Side-chain swaps in a nanobody modelled against a DUF2799 protein

The target was a DUF2799 domain-containing protein from Pseudoalteromonas.

Target sequence: MRYPIILLTLFLSACSSTETFITAEQCGTQNWKKLGYSSAMKGESIRIFDQVKKICNSQQAALAQPIFVDGYSDGLIEYCTFDNGFKIGESGLTSDSICPLELRKEFLAGYRQAKLIRDQTLAEMEREKRMRESMPNSANTPRSGNGN

Starting nanobody (numbered sequentially along the chain): QVQLQESGGGLVQAGGSLRLSCAASGSDLDEYSTGWYRQAPGKEREFVAGIDVLDATLYADSVKGRFTISRDNAKNTVYLQMNSLKPEDTAVYYCAVRSLPRSYYYLRREDLYTYWGQGTQVTVSS

This is the structural model for those sequences.
Amino acid sequence: MRYPIILLTLFLSACSSTETFITAEQCGTQNWKKLGYSSAMKGESIRIFDQVKKICNSQQAALAQPIFVDGYSDGLIEYCTFDNGFKIGESGLTSDSICPLELRKEFLAGYRQAKLIRDQTLAEMEREKRMRESMPNSANTPRSGNGN
Amino acid sequence: QVQLQESGGGLVQAGGSLRLSCAASGSDLDEYSTGWYRQAPGKEREFVAGIDVLDATLYADSVKGRFTISRDNAKNTVYLQMNSLKPEDTAVYYCAVRSLPRSYYYLRREDLYTYWGQGTQVTVSS
Repeated sequence: MRYPIILLTLFLSACSSTETFITAEQCGTQNWKKLGYSSAMKGESIRIFDQVKKICNSQQAALAQPIFVDGYSDGLIEYCTFDNGFKIGESGLTSDSICPLELRKEFLAGYRQAKLIRDQTLAEMEREKRMRESMPNSANTPRSGNGN
Repeated sequence: QVQLQESGGGLVQAGGSLRLSCAASGSDLDEYSTGWYRQAPGKEREFVAGIDVLDATLYADSVKGRFTISRDNAKNTVYLQMNSLKPEDTAVYYCAVRSLPRSYYYLRREDLYTYWGQGTQVTVSS
């Protein structure tokens, strides 16, 4: 009973392992400017810094905050561009814009253009698929993983 | 488009208190750094207090310890609590916001604020 529980505990520990934004050891050694920049480039809200306020002591968080915020702003300038909006729209992701009002127009212009192209391409692929499937000798047998 | 409306100004005796409000419409203030500025007759507009997007605050030396800036996201309003008022605090008080989330080191940069309120008069009598 002890050994099966240990094996289940190891599996449960692996399932309960979540990526944290930072660890307590990192509070004194983190490159806050780089972390702010990369957070913006991943499309993360600036409020992700609230995790730093929870994990690090108040003095560490206070020293980190201005550095993180300025790095985040540098990332927003690069993230909130036409080109990156286009990249996000091409991938089929929904727009979850972190872009401030002054930069949002350029990002959305790229996003909407890419989304239009992507939607047209998918529509063309669906039409071609239906044309092939309407041929007289087309197989219509469903493929099932359970042997149906 | 952000629109800002200041309120809470008026006439108060020295040593008194006032609370100014800066209510926003058209966008949420939690996306902005907010600054309070003031301008006395015949003087240049000067920084009073600011709060960044992560709630770090900065105060002019002349008001430090007497004034407190805060934000209430539920009411979409930034406040300036002004205690121990002096005749030298007499001015028109303006709130302003900027969207790019620079650190509180930039709250003193008047040229970086995009949207400004119309101002509210504060008069402190002796």

Nothing here was measured in a binding experiment; every structure and outcome is a computed prediction.

1. With p.Tyr105Lys in the nanobody's CDR3, predicted affinity held steady. Tyr105 had rested against target Pro66, whereas the lysine formed a salt bridge with target Asp70. Trading a ring contact for a charge pair apparently came out even, and the starting sequence remained the best design so far.

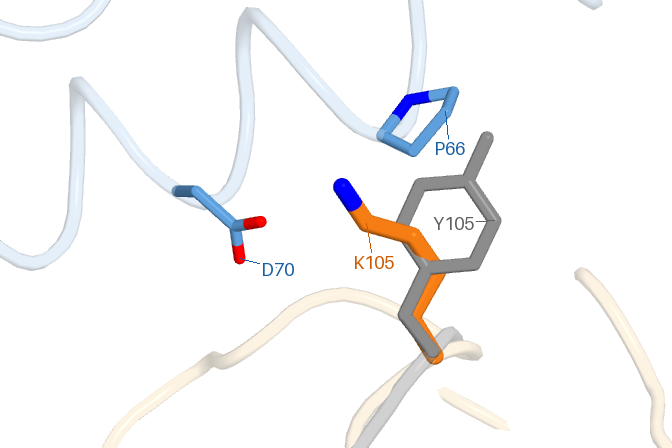
The p.Tyr105Lys swap beside target Pro66 and Asp70, with the old side chain gray, the new one orange and target residues blue. Dashes in these pictures mark polar contacts in a single prediction; a bond that most other predictions lack is treated as absent in the text.

2. Predicted affinity fell with p.Ser103Asp, also in CDR3. The serine had sat against target Pro66 and Val69 and hydrogen-bonded to Asp70 through both side chain and backbone. The mutant could not be placed reliably on the target, so its contacts are unknown. A likely problem was putting one carboxylate beside another where a hydroxyl had served as donor.

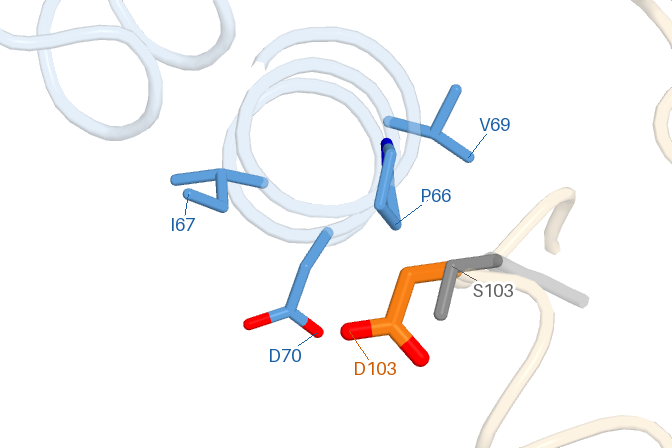
The p.Ser103Asp swap with target Pro66, Ile67, Val69 and Asp70.

3. The swap p.Tyr105Leu left predicted affinity about the same. Leucine lay against target Pro66 as tyrosine had, suggesting that an aliphatic side chain could stand in for the ring in this design. It was not kept.

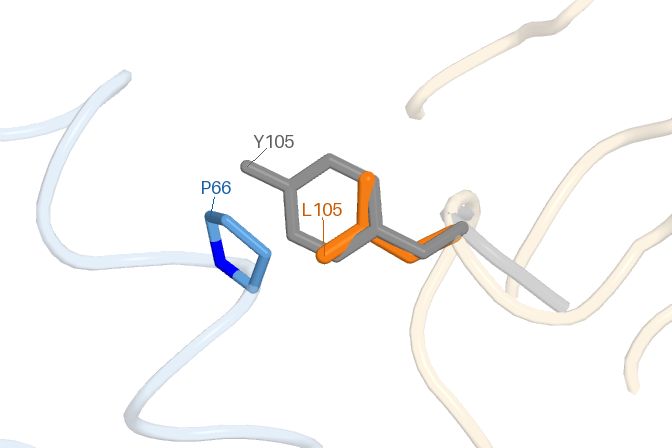
The p.Tyr105Leu swap next to target Pro66.

4. For p.Tyr105Asn, predicted affinity was essentially unchanged. The smaller, polar asparagine only grazed target Pro66. Since charged, aliphatic and polar replacements had all been tolerated, the starting design seemed to depend little on this side chain. Tyrosine stayed.

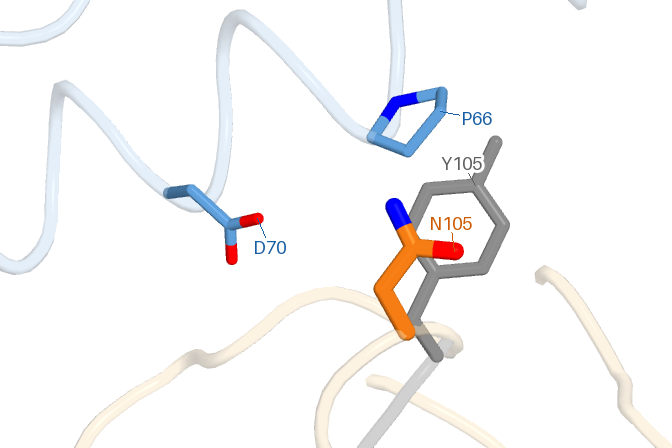
The p.Tyr105Asn swap with target Pro66 and Asp70.

5. Introducing p.Ser103Arg made predicted affinity fall. Arginine lay against target Asp70 without forming a salt bridge, and serine's hydrogen bonds and contacts with Pro66 and Val69 were gone. Elsewhere, nanobody Leu54 left target Val69, Tyr104 left Pro66, and Arg102 lost its hydrogen bond to the Asp70 backbone. With both charges disfavored, the site probably suited a small, neutral hydrogen-bond donor.

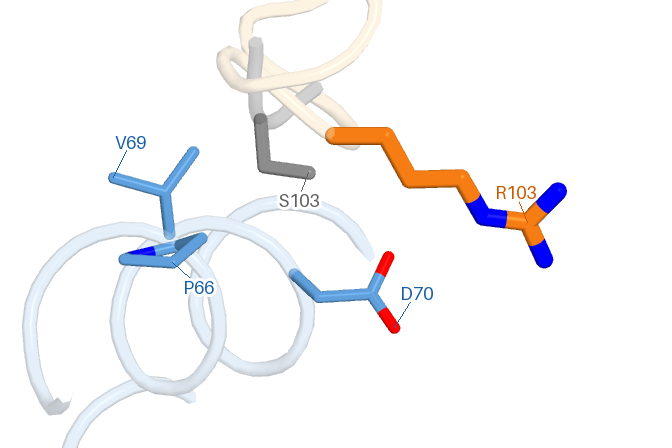
The p.Ser103Arg swap with target Pro66, Val69 and Asp70.

6. Predicted affinity hardly moved with p.Tyr115Trp in CDR3. Tyrosine had brushed Leu101 and Glu102 in a target loop, and the larger tryptophan made fuller contact with Leu101. That extra nonpolar contact brought no clear gain, so the swap was dropped.

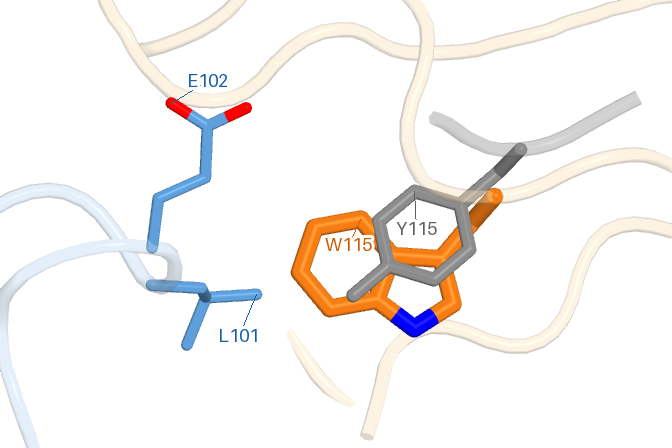
The p.Tyr115Trp swap near target Leu101 and Glu102.

7. The CDR3 mutant p.Leu100Pro showed no real change in predicted affinity. Leucine had touched Ser73 and Ile77 on a target helix. Proline kept only Ile77, and the neighboring nanobody Pro101 lost contact with target Ile46. A compact nonpolar residue was evidently adequate here, but leucine was retained.

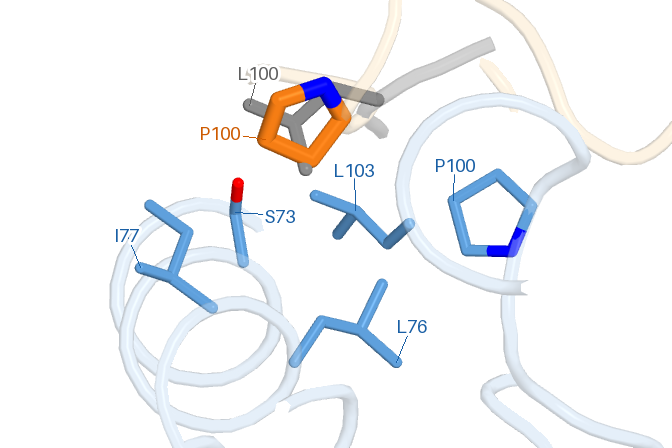
The p.Leu100Pro swap with target Ser73, Leu76, Ile77, Pro100 and Leu103.

8. With p.Pro101Leu in CDR3, predicted affinity fell. Proline had nestled against target Ile46 and Leu76, with its backbone hydrogen-bonded to Ser73. The new leucine instead met target Pro100, Glu102 and Leu103. Nanobody Leu100 left Ile77 and took over the Ile46 contact and Ser73 bond, while Arg102 lost its Ser73 contact and its bond to the Asp70 backbone. The loop seemed to have slipped by one residue, perhaps because proline had been fixing its shape.

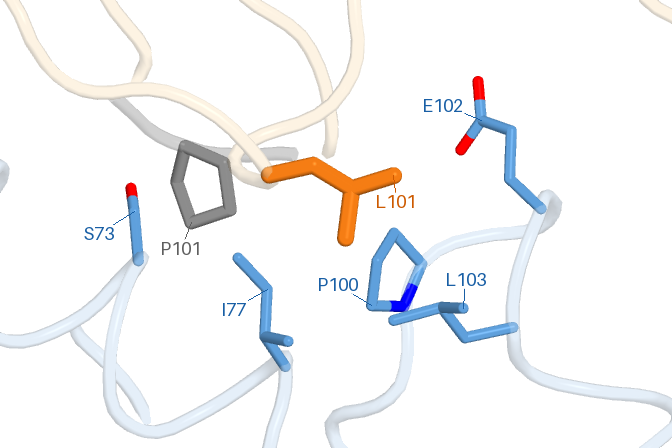
The p.Pro101Leu swap, with the old binder laid onto the new pose, near target Ser73, Ile77, Pro100, Glu102 and Leu103.

9. Predicted affinity rose with p.Leu100Phe. Phenylalanine kept leucine's contacts with target Ser73 and Ile77, reached Pro100 and Leu103, and made a backbone hydrogen bond to Glu102. Its broad ring probably helped by spanning the nonpolar surface between the target's helix and loop. There were losses too: nanobody Ser99 gave up its hydrogen bond to target Glu102, Arg102 its bond to the Asp70 backbone, and Ser103 its contact with Val69. This mutant became the best design so far.

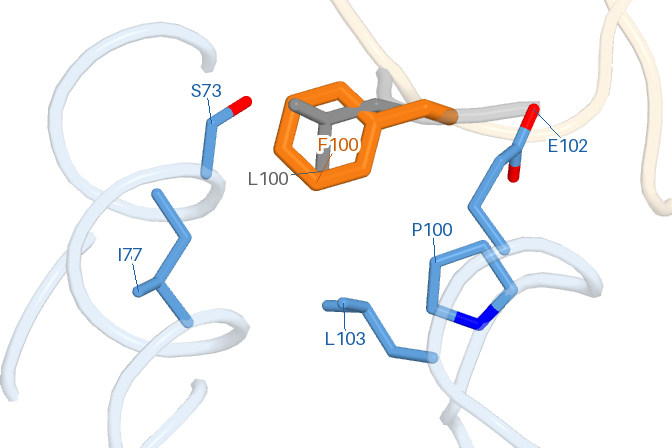
The p.Leu100Phe swap with target Ser73, Ile77, Pro100, Glu102 and Leu103.

10. On the Phe100 background, the CDR3 swap p.Arg102Lys left predicted affinity level. By now the arginine only skimmed target Val69 and Ser73, and lysine did the same. Exchanging one lightly engaged positive side chain for another apparently mattered little, and arginine stayed.

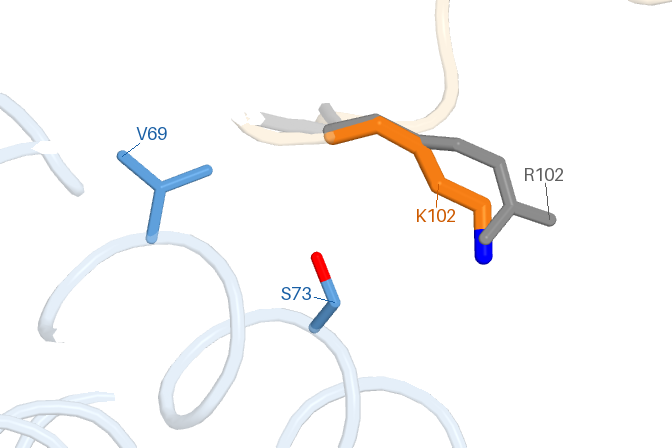
The p.Arg102Lys swap beside target Val69 and Ser73.

11. In CDR1, p.Glu31Asp made predicted affinity rise. Glutamate had formed a salt bridge with target Arg104, whereas the shorter aspartate lay against Ile46. Nanobody Ser99 also gained a backbone hydrogen bond to target Glu102. The contacts do not clearly explain why giving up a salt bridge helped, though CDR3 may have settled more favorably. The design carrying Asp31 and Phe100 became the best design so far.

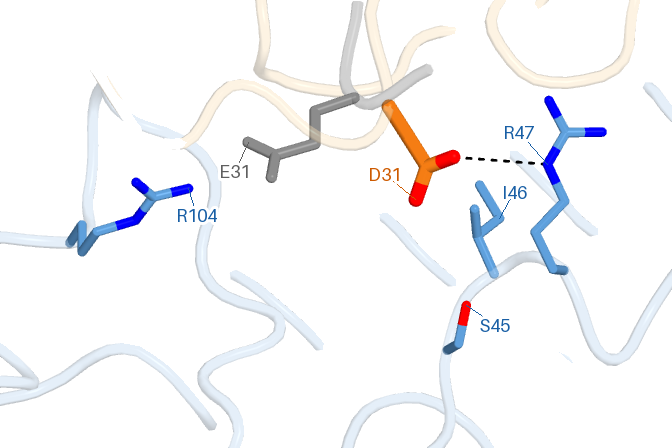
The p.Glu31Asp swap with target Ser45, Ile46, Arg47 and Arg104.

12. Predicted affinity fell for p.Pro101Gln. Glutamine preserved proline's contact with target Ile46 and the backbone bond to Ser73, but lost Leu76 and Pro100. Nanobody Leu54 also came away from target Arg47. In return, nanobody Asp30 made a backbone bond to Arg47, and Arg102 gained contact with Ser73 and a salt bridge to Asp74. These polar additions apparently could not replace the fit of a rigid, nonpolar ring.

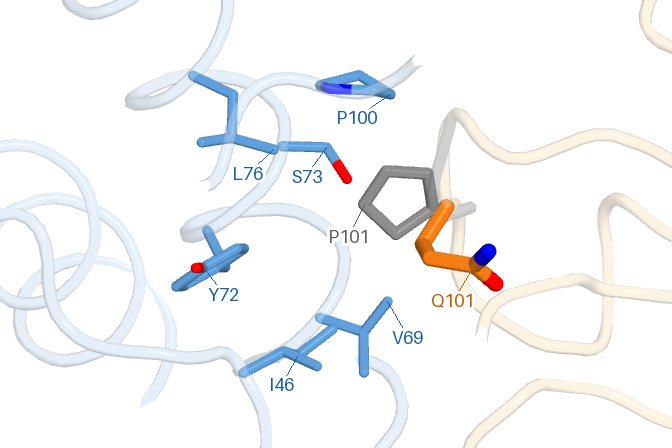
The p.Pro101Gln swap with target Ile46, Val69, Tyr72, Ser73, Leu76 and Pro100.

13. The swap p.Phe100Lys sent predicted affinity down sharply. Phenylalanine had covered target Ser73, Ile77, Pro100 and Leu103, and no dependable binding geometry emerged for the lysine mutant. Leucine, proline and phenylalanine had all been accommodated here, so the likely cost was bringing a charge onto a largely hydrophobic patch.

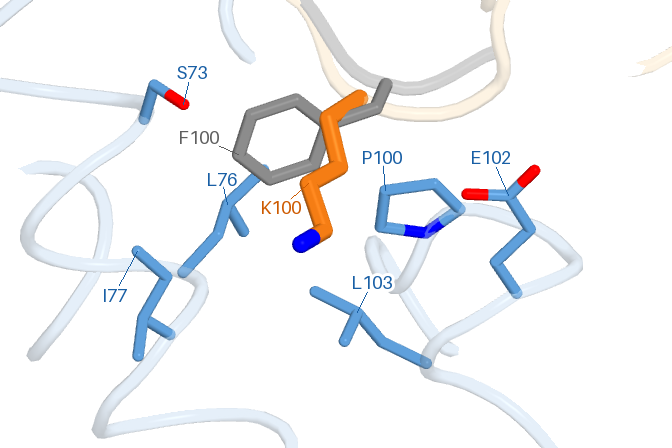
The p.Phe100Lys swap with target Ser73, Leu76, Ile77, Pro100, Glu102 and Leu103.

14. When p.Pro101Leu was tried on the design with Asp31 and Phe100, predicted affinity fell steeply. Leucine kept the backbone bond to target Ser73 and touched Ser73, Leu76, Pro100 and Leu103, but gave up Ile46. Nanobody Phe100 picked up target Ile46 and Tyr72. Nanobody Ser99 gained a hydrogen bond to target Glu102 but lost its hold on target Pro100 and Leu101, including a bond to the Leu101 backbone. Leucine found plenty to touch, which suggests that proline's shape mattered more than hydrophobicity alone.

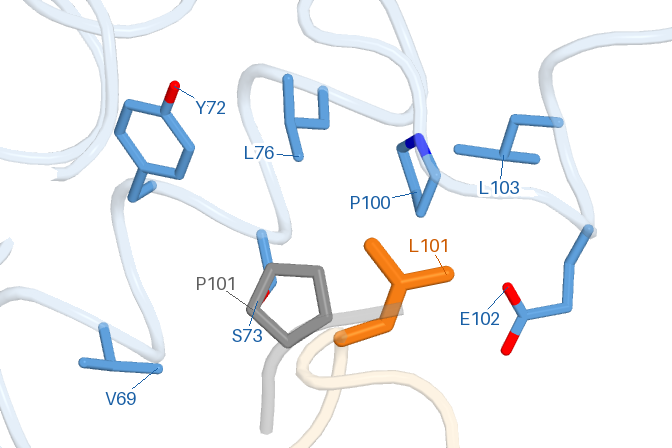
The p.Pro101Leu swap with target Val69, Tyr72, Ser73, Leu76, Pro100, Glu102 and Leu103.

15. Repeating p.Tyr105Leu on the best design so far made predicted affinity fall. Tyrosine had rested on target Pro66, but this time leucine found no lasting contact. Nanobody Ser99 and Ser103 lost their backbone bonds to target Glu102 and Asp70 respectively, and Pro101 parted from target Pro100. The same swap had been neutral in the starting design, so tolerance here seemed to depend on the rest of the sequence.

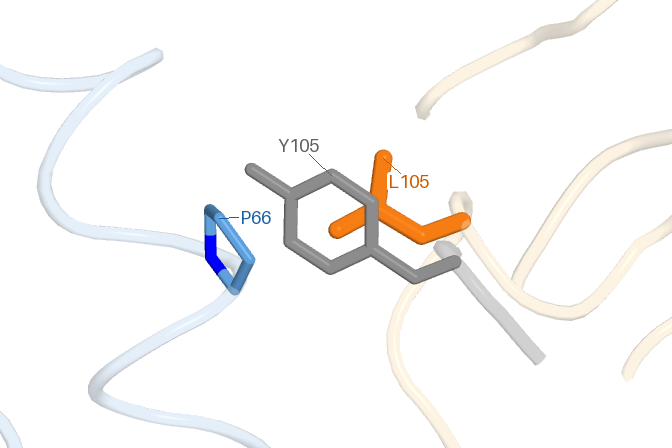
The p.Tyr105Leu swap beside target Pro66.

16. With p.Leu29Tyr in CDR1, predicted affinity stayed about where it was. Leucine had touched target Leu101; tyrosine extended this to Pro100 and Arg104, and nanobody Asp28 gained a salt bridge to Arg104. Meanwhile, nanobody Pro101 lost target Pro100, and Ser103 lost its backbone bond to Asp70. The gains and losses may have cancelled, and leucine was kept.

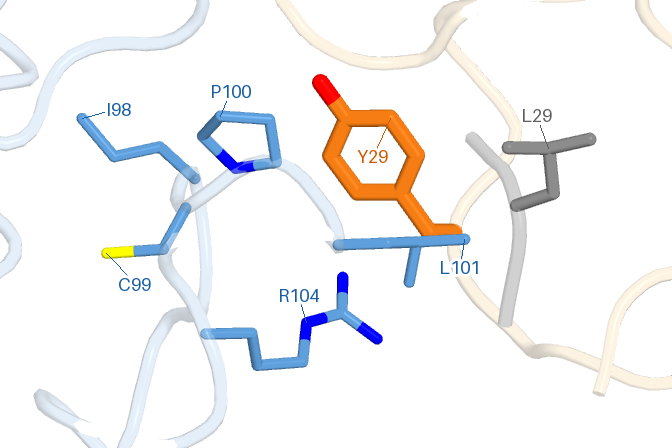
The p.Leu29Tyr swap with target Ile98, Cys99, Pro100, Leu101 and Arg104.

17. Predicted affinity fell with p.Tyr105Phe, which removed only a hydroxyl. The ring still met target Pro66, and nanobody Asp55 gained a salt bridge to target Arg47. Nanobody Pro101 again lost target Pro100, and Ser103 its backbone bond to Asp70. Those same losses had accompanied the neutral p.Leu29Tyr, so the contacts do not fully explain this result. Tyrosine stayed.

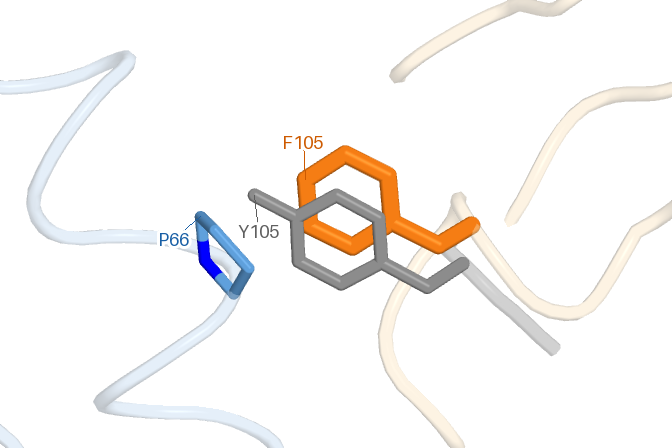
The p.Tyr105Phe swap next to target Pro66.

18. In CDR2, p.Leu54Gly caused a large fall in predicted affinity. Leucine had fitted among target Ile46, Arg47, Phe49 and Gln65, with backbone hydrogen bonds to Lys53 and Gln65. The glycine mutant yielded no trustworthy arrangement of the complex. Removing the side chain probably emptied an anchoring site and loosened the backbone that made those bonds.

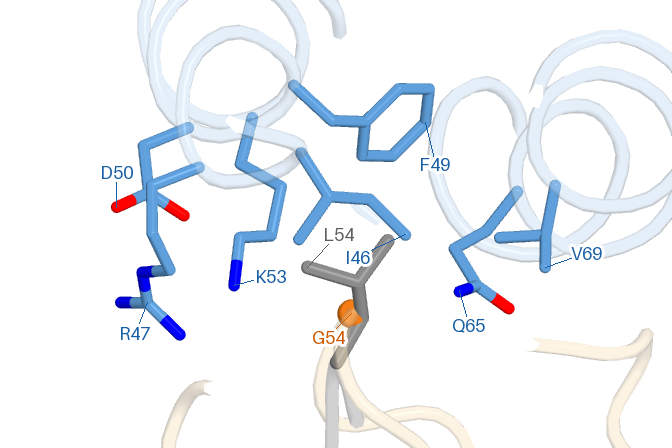
The p.Leu54Gly swap with target Ile46, Arg47, Phe49, Asp50, Lys53, Gln65 and Val69.

The best design overall carried p.Glu31Asp and p.Leu100Phe. Its predicted affinity was far above that of the starting nanobody, although the modelled interface was only moderately certain.

Final nanobody: QVQLQESGGGLVQAGGSLRLSCAASGSDLDDYSTGWYRQAPGKEREFVAGIDVLDATLYADSVKGRFTISRDNAKNTVYLQMNSLKPEDTAVYYCAVRSFPRSYYYLRREDLYTYWGQGTQVTVSS

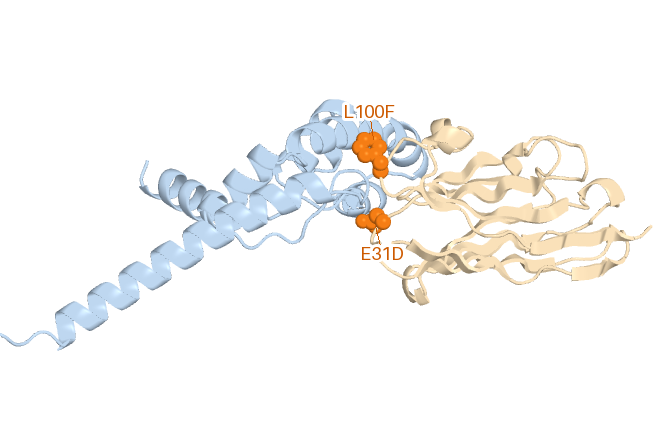
The whole final complex, with the target pale blue, the nanobody pale orange and the side chains that differ from the start as orange spheres.

Against this target, the predictions favored nonpolar anchors supported by backbone hydrogen bonds. Nanobody position 100 did best with phenylalanine, spanning target Ser73, Ile77, Pro100 and Leu103. Position 101 favored proline against target Ile46, Leu76 and Pro100, with its backbone bonded to Ser73. In CDR2, leucine at 54 filled the site around target Ile46, Arg47 and Phe49, though it was compared only with glycine.

Around those anchors, the predictions preferred a small, neutral serine at nanobody position 103 to bond with target Asp70, and aspartate over glutamate at 31. Tyrosine at 105, beside target Pro66, was the safest choice once Asp31 and Phe100 were present. Larger aromatics at 29 and 115 added contact without a predicted gain, and new salt bridges were no guarantee of one either. The changes to avoid, by these predictions, were lysine at 100, either charge at 103, replacing the proline at 101 and stripping the side chain from 54.